# A nanobody against a Paraflavitalea carboxypeptidase-like regulatory domain

The nanobody covered a patch of strands and adjoining loops on a carboxypeptidase-like regulatory domain-containing protein from Paraflavitalea. The strands offered exposed hydrophobic side chains, while the loops were rich in small, polar and acidic residues.

Target sequence: MIRKHALLLLMTVGILQLSWKAVTREERNSTTQQRRSQRTITGTILAAGESTPIEGVSVAVKGTKTVSGTQADGIYYIPVTEKDSILVFSHCDFDTLEVKLTAASEYNISLSRKKNQ

Starting nanobody: QVQLQESGGGSVQAGGSLRLSCVASGSISSIFLTDWYRQAPGKQRELVAGIFRDGTTNYGDFVKGRFTISRDNAKNTVYLQMDSLKPEDTAVYYCAARARLGPGKTEEYWGHGTQVTVSS

Folding the sequences together gives this model.
Amino acid sequence: MIRKHALLLLMTVGILQLSWKAVTREERNSTTQQRRSQRTITGTILAAGESTPIEGVSVAVKGTKTVSGTQADGIYYIPVTEKDSILVFSHCDFDTLEVKLTAASEYNISLSRKKNQ
Amino acid sequence: QVQLQESGGGSVQAGGSLRLSCVASGSISSIFLTDWYRQAPGKQRELVAGIFRDGTTNYGDFVKGRFTISRDNAKNTVYLQMDSLKPEDTAVYYCAARARLGPGKTEEYWGHGTQVTVSS
């Protein structure tokens, strides 16, 4: 139930971007030049102690509006720039984790379940 | 395709040690995670330890420092060193690998299992 609503939200964002693309094709060429300094970070997010993928983890670049998420396989992709230094991994059932970026492009994450439930 | 072969199981007295090996062959470059699981009769399968391609490890809560996972890339082998063994560690131990075949495409491969028996 919740997974379907999360997928719909992601599809809705994608649909809005597609509509935006149709209207702003020429402006995108300018935006593409600005994105030359971006690189993509990827990795797999598992539940600590279980090795099970966590769907719906929010992956955010701290201090920006850049956000991505994990799918059912626990894999995420998120674009970052040279100015970006910290990723924030959060989920309602798991403790939030902040990770400092280095030159690496792959960050595999184990999140701990929240206790005292 | 990936093939996994476990070895190193057997019988040991409580307090003893065993080292399990998992040798991978085939299309192994796509493997990003190798895990050891165990299953005792009448119990659910549970994670023992896992090791990512980048060396990051993840242990089941019951391990409490008694087991260590490691990898020898030259031999395409993942090891599970099991120390201070207890009778409750008696189970079939399975090696499992996860491979990334493309965007949103992962596959799991399993070995046949190796029996570990710990007697009092």

All structures were predicted, and the binding outcomes were computed from them rather than measured. Numbering is sequential along each chain and follows no antibody scheme. Residues belong to the nanobody unless marked as the target's. Each variant was made from, and compared with, the working design, meaning the best one so far.

## Contacts with the target's Ser51 loop and neighboring strands

The first variant combined p.Asp35His and p.Tyr59Phe. Asp35 in CDR1 had hydrogen-bonded to target Ser51, and Tyr59 in CDR2 had grazed target Gly49. The calculation strongly disfavored the pair and gave no reliable pose. The bulkier histidine may have been a poor substitute for a carboxylate accepting a bond from serine.

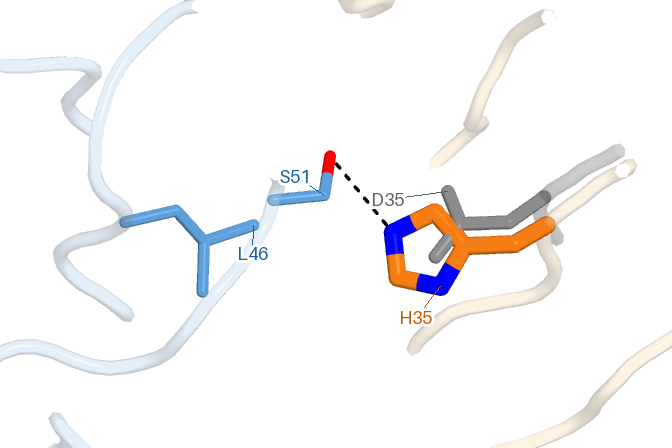
Close-up of p.Asp35His, with the old side chain gray, the new one orange, and target Leu46 and Ser51 blue. Only one of the repeated predictions is pictured each time, with dashes for its possible hydrogen bonds; a bond that most other predictions lack is treated as absent in the text.

Next, p.Asp35Thr changed the same hydrogen-bonding residue, and p.Phe52Ile replaced a CDR2 ring that had rested on target Leu46 and Asn108. This variant was predicted to bind far more weakly. It could not be placed with confidence, perhaps because the branched side chains reproduced neither the carboxylate nor the flat ring.

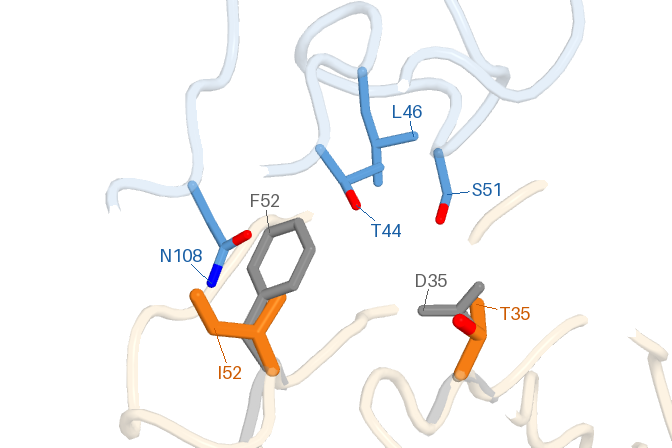
Mutations p.Phe52Ile and p.Asp35Thr laid onto the earlier pose, with target Thr44, Leu46, Ser51 and Asn108.

The same ring was replaced in p.Phe52Leu, alongside p.Pro103Val at a CDR3 position without steady target contact. The pair underperformed badly in silico, leaving the pose uncertain. Hydrophobicity alone may not have sufficed at position 52, although losing proline could also have loosened CDR3.

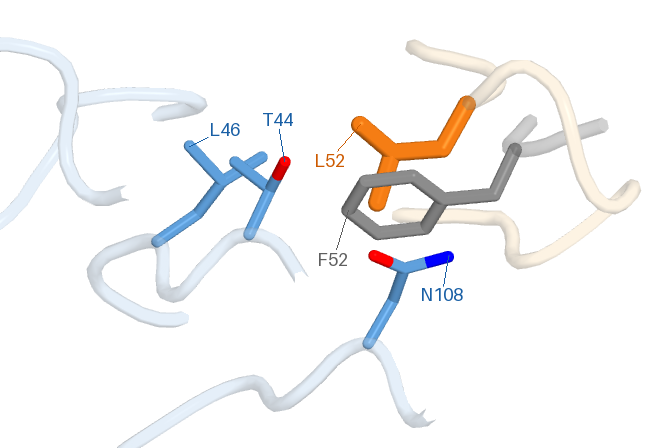
Mutation p.Phe52Leu beside target Thr44, Leu46 and Asn108.

Another variant joined p.Tyr59Lys, near target Gly49, to p.Arg98Ile in CDR3. Arg98 had hydrogen-bonded to both the backbone and the side chain of target Ser51. The combination was predicted to be highly deleterious. No dependable complex emerged, plausibly because an isoleucine side chain cannot donate those bonds.

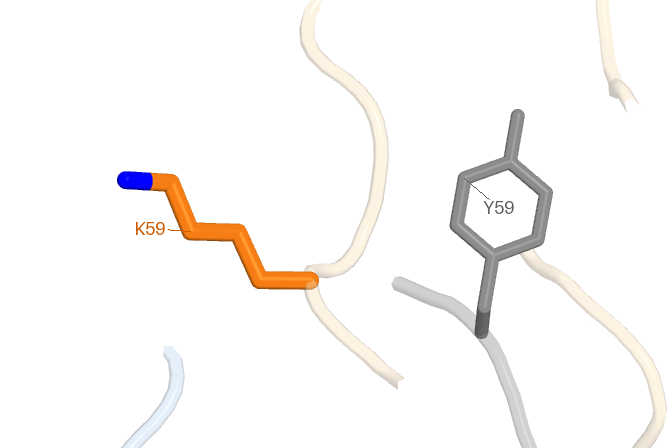
Mutation p.Tyr59Lys laid onto the earlier pose, with no target residue close enough to draw.

With p.Arg53Lys and p.Arg98Leu, the changes fell on a CDR2 salt bridge to target Glu106 and on the bonds to target Ser51. The variant was strongly disfavored by the calculation and had no settled pose. Lysine kept the charge whereas leucine removed the polar group, making position 98 the likelier cause.

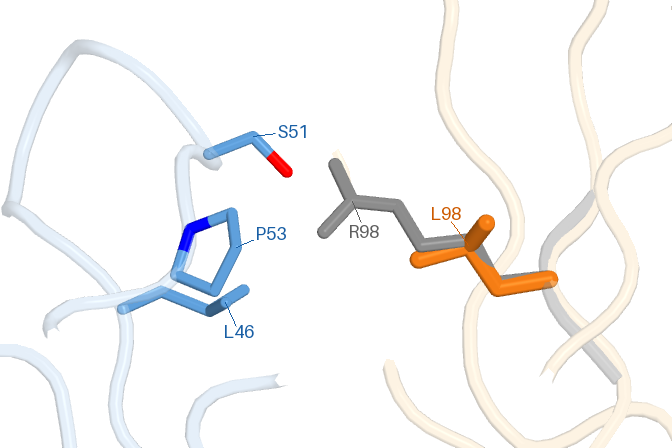
Mutation p.Arg98Leu overlaid on the earlier pose, with target Leu46, Ser51 and Pro53.

Then p.Arg98Leu was paired with p.Arg100Lys, at a CDR3 residue that had lain against target Ile75. Predicted binding was much weaker, again without a trustworthy pose. The common thread appeared to be the loss of Arg98's hydrogen bonds.

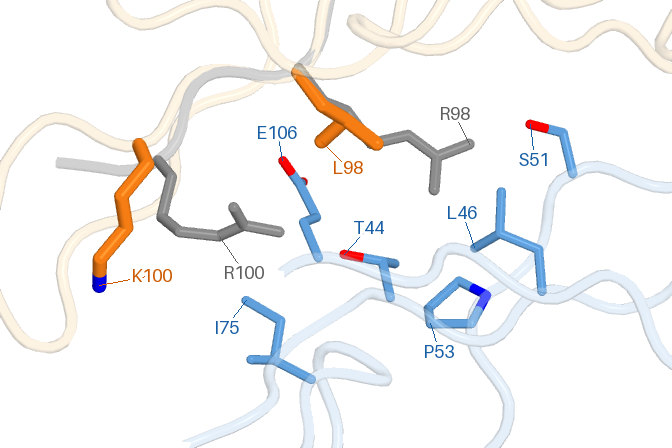
Mutations p.Arg100Lys and p.Arg98Leu on the earlier pose, with target residues including Ser51, Ile75 and Glu106.

## CDR2 and its neighbors around target Asn108

The single mutation p.Thr56Gln altered a CDR2 residue that had made no steady contact. It was predicted to be beneficial and entered the working design. Gln56 just reached target Asn108, so its extra length may have helped, though so faint a contact explained little.

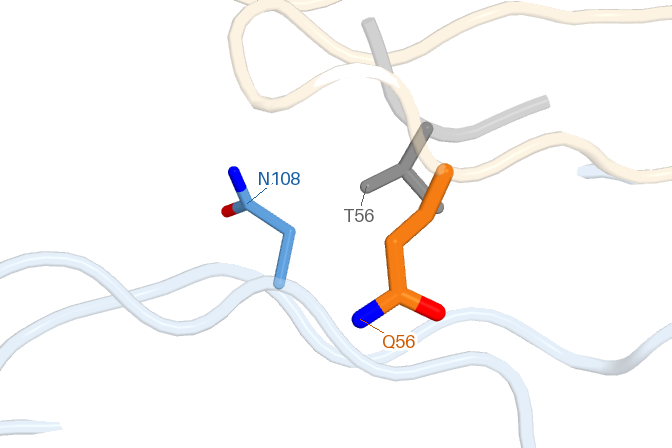
Mutation p.Thr56Gln beside target Asn108.

On that background, p.Asp35Tyr replaced a partner of target Ser51, and p.Asn58Gln lengthened a CDR2 residue that had touched target Ala48 and bonded to the backbone of target Gly49. The variant underperformed severely in silico. Its placement was unresolved, and the larger side chains may have crowded the target loop.

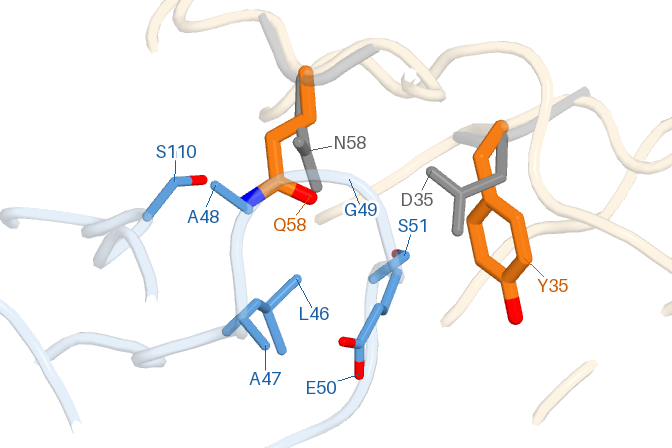
Mutations p.Asn58Gln and p.Asp35Tyr on the earlier pose, with target Leu46 through Ser51 and Ser110.

The mutation p.Phe52Gly, which removed the ring from target Leu46 and Asn108, came with p.Arg100Asn. In the working design, Arg100 had lain on target Ile75, hydrogen-bonded to target Thr44 and formed a salt bridge with target Glu106. The pair was predicted to bind more weakly. The nanobody took a different pose, in which Gly52 grazed target Tyr77 and Asn100 bonded to target Asp73 while resting on target Ile75. This rearrangement may have partly offset the missing ring.

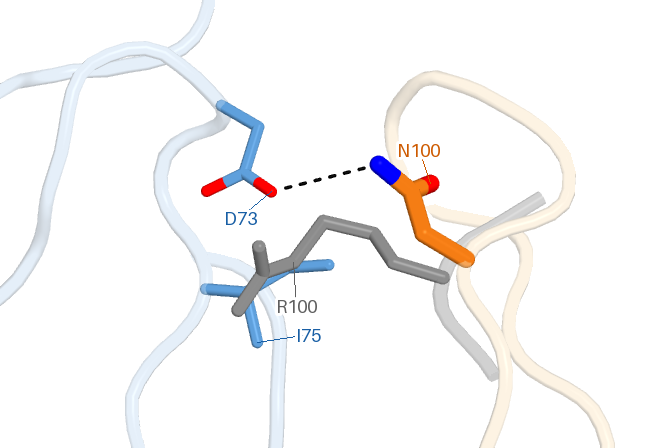
Mutation p.Arg100Asn with target Asp73 and Ile75, the old binder laid onto the new pose.

The following variant carried p.Phe32Tyr in CDR1 and p.Asp54Ser in CDR2. Phe32 had sat against target Thr44, while Asp54 by then only skimmed target Glu106, Tyr107 and Asn108. The calculation favored the pair, and both were carried forward. Tyr32 lay on target Ile75, and Ser54 met target Glu106 and hydrogen-bonded to target Asn108. Gln56 also packed against and bonded to that asparagine, and Thr106 in CDR3 reached target Asp73. In exchange, the Arg53 salt bridge disappeared, as did the bonds from Asn58 to target Gly49 and from Arg100 to target Thr44. Removing a negative charge beside target Glu106 may have helped, but neither mutation was tested alone.

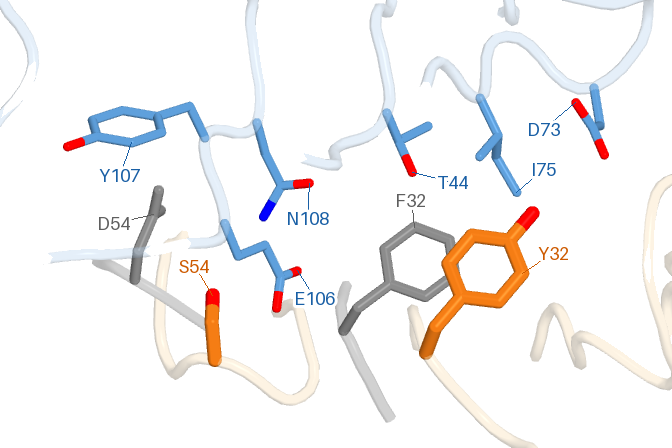
Mutations p.Phe32Tyr and p.Asp54Ser with target residues including Thr44, Ile75, Glu106 and Asn108.

## The hydrogen bonds around target Ser51

In CDR1, p.Leu33Ile changed a residue lightly touching target Leu46 and Ser51, while p.Asp35Gly removed a side chain bonded to that serine. Together they were predicted to be very deleterious. No reliable pose remained, consistent with a need for the carboxylate, although glycine could also have made the backbone too flexible.

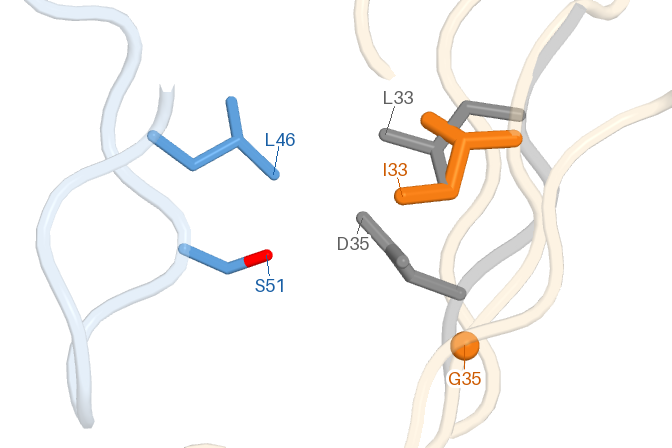
Mutations p.Leu33Ile and p.Asp35Gly beside target Leu46 and Ser51.

Both hydrogen-bond partners of target Ser51 were exchanged in p.Asp35Thr with p.Arg98Ser. The calculation heavily disfavored this variant and could not place it securely. Two short hydroxyl-bearing side chains probably lacked the reach and charge of the originals.

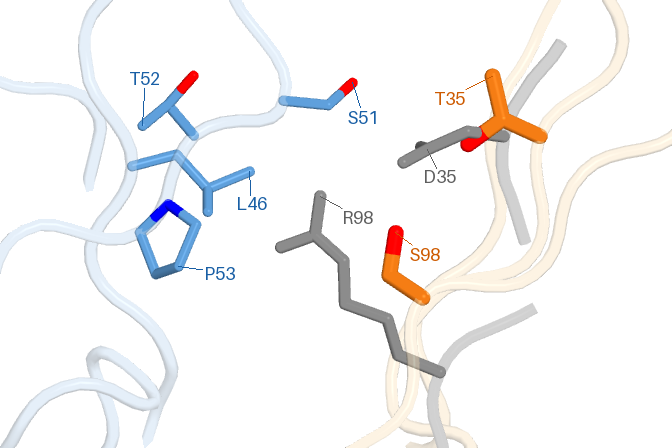
Mutations p.Arg98Ser and p.Asp35Thr with target Leu46, Ser51, Thr52 and Pro53.

Next came p.Asn58His with p.Arg98Leu. Asn58 had by then bonded to the backbone of target Glu50, and Arg98 had both bonded to and pressed against target Ser51. Binding was predicted to be far weaker. His58 lay against that serine and hydrogen-bonded to it, but Leu98 made no lasting contact. The new bond apparently could not replace arginine's hold on both backbone and side chain.

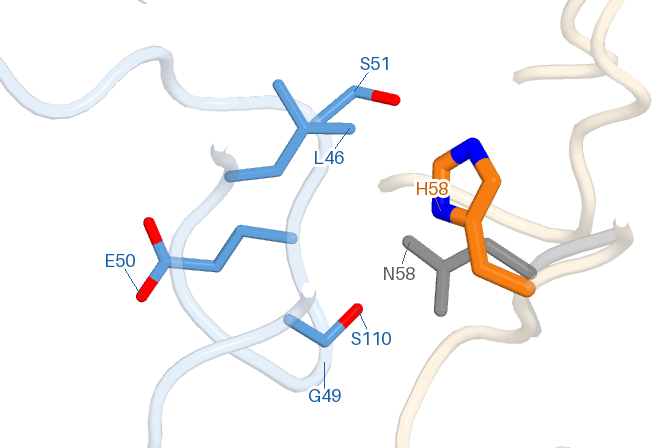
Mutation p.Asn58His with target Leu46, Gly49, Glu50, Ser51 and Ser110.

## CDR2 over target Thr44, Leu46 and Asn108

On its own, p.Phe52Thr replaced the ring that now spanned target Thr44, Leu46 and Asn108. It underperformed by a wide margin in silico and yielded no credible pose. Here the loss could be assigned to position 52, where threonine was probably too small to cover the surface.

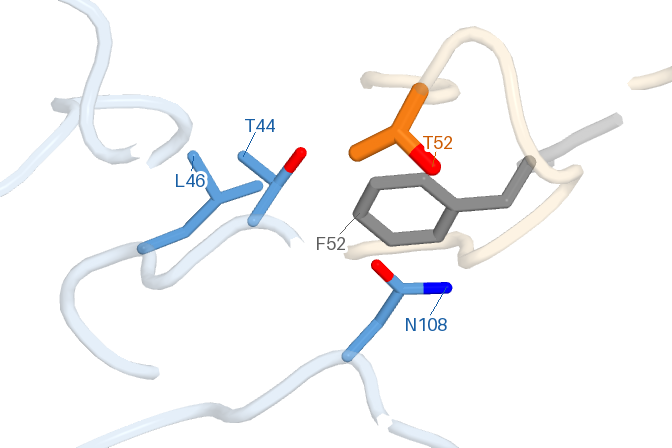
Mutation p.Phe52Thr facing target Thr44, Leu46 and Asn108.

The pair p.Phe52Arg and p.Arg98Phe put a charge on that same patch and a ring in place of the arginine holding target Ser51. It was strongly disfavored by the calculation. The pose was undetermined, but each side chain seemed ill suited, with one charge facing burial and no donor left at position 98.

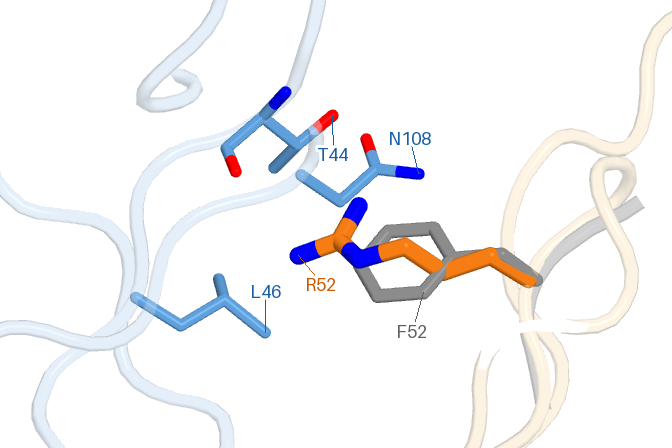
Mutation p.Phe52Arg laid onto the earlier pose, with target Thr44, Leu46 and Asn108.

Elsewhere in CDR2, p.Ser54Pro accompanied p.Tyr59Thr. Ser54 had contacted target Glu106 and bonded to target Asn108, and Tyr59 had brushed target Gly49. The variant was predicted to bind more weakly. Pro54 stayed against the glutamate without the hydrogen bond, and Thr59 had no steady contact. The missing hydroxyl at 54 or the smaller side chain at 59 could have been responsible.

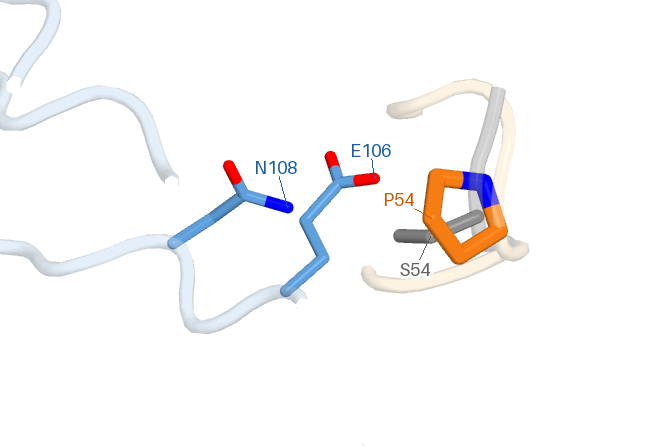
Mutation p.Ser54Pro beside target Glu106 and Asn108.

Two rings were removed by p.Tyr32Val and p.Phe52Ala, one from target Ile75 and the other from target Thr44, Leu46 and Asn108. The change was predicted to be severely deleterious. No convincing complex formed in the model, probably because the small replacements left too little packing surface.

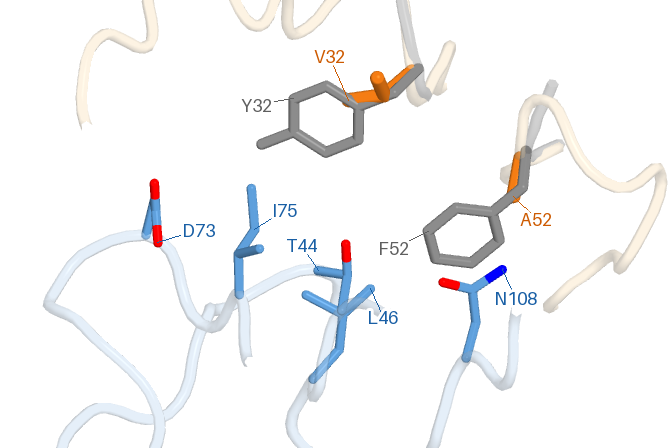
Mutations p.Phe52Ala and p.Tyr32Val on the earlier pose, with target Thr44, Leu46, Asp73, Ile75 and Asn108.

## CDR3 beside target Asp73 and Ile75

In CDR3, p.Gly104Ser changed a residue without steady contact, and p.Thr106Ile changed one resting on target Asp73. The variant underperformed the working design in silico. Ser104 gained no partner and Ile106 kept the existing contact, but Tyr32 lost its packing against target Ile75. A change in CDR3 shape may have disturbed the neighboring CDR1.

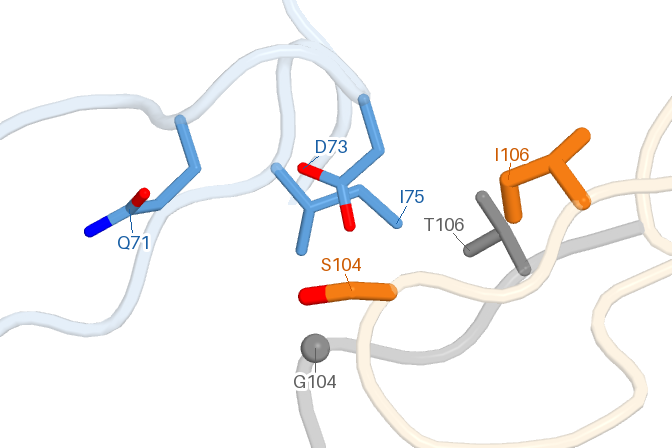
Mutations p.Thr106Ile and p.Gly104Ser with target Gln71, Asp73 and Ile75.

The mutations p.Tyr59Trp and p.Arg100Leu replaced a tyrosine grazing target Gly49 and an arginine lying on target Ile75. This variant was predicted to bind more tightly, and both were kept. Trp59 still only brushed the glycine, while Leu100 lightly touched target Ile75 and Tyr77. Leucine may have suited those hydrophobic neighbors, but the contacts did not explain the gain or show which mutation supplied it.

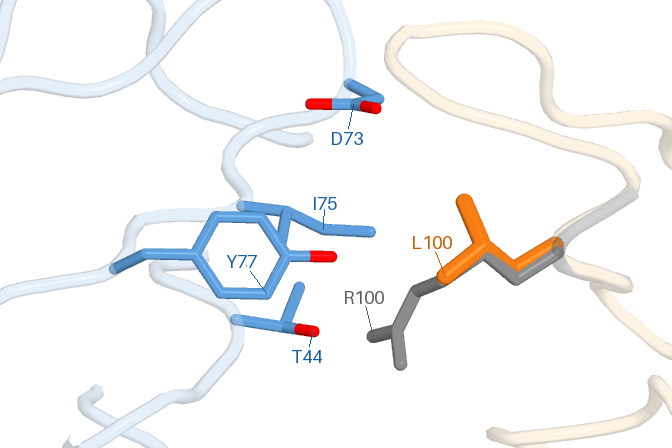
Mutation p.Arg100Leu with target Thr44, Asp73, Ile75 and Tyr77.

## The whole interface

The best design carried p.Phe32Tyr, p.Asp54Ser, p.Thr56Gln, p.Tyr59Trp and p.Arg100Leu. It far outperformed the starting nanobody in silico, and its interface was predicted with confidence.

Final nanobody: QVQLQESGGGSVQAGGSLRLSCVASGSISSIYLTDWYRQAPGKQRELVAGIFRSGQTNWGDFVKGRFTISRDNAKNTVYLQMDSLKPEDTAVYYCAARALLGPGKTEEYWGHGTQVTVSS

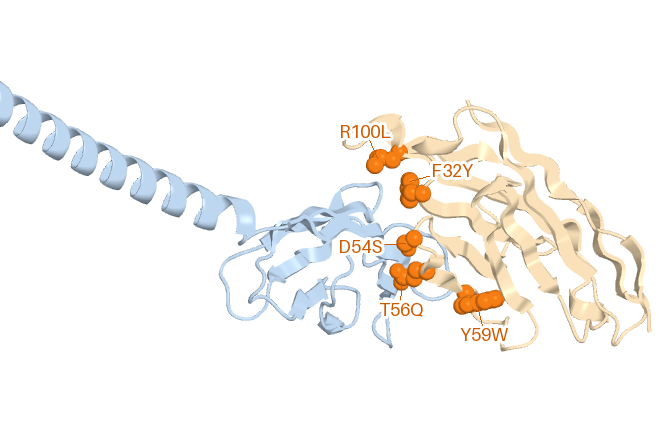
The final complex, with the target pale blue, the binder pale orange and the side chains that differ from the start as orange spheres.

The predictions favored a binder that held target Ser51 with charged hydrogen-bonding side chains, Asp35 and Arg98, and laid an aromatic ring, Phe52, over target Thr44 and Asn108. Framework Leu47 and Asp61 also lay against the target's Gly49 to Ser51 loop, and Asn58 bonded to target Ser110 and the backbone of target Glu50. Around target Glu106 and Asn108, the favored design used neutral polar residues, a small Ser54 and a longer Gln56. Tyr32 covered target Ile75 and Thr106 met target Asp73, while hydrophobic Trp59 and Leu100 were accepted at the margins.

The calculations argued most strongly against replacing Asp35, Phe52 or Arg98. Every variant that did so was disfavored, although only Phe52 was tested alone. With less force, they argued against proline at 54 combined with threonine at 59, and against serine at 104 combined with isoleucine at 106.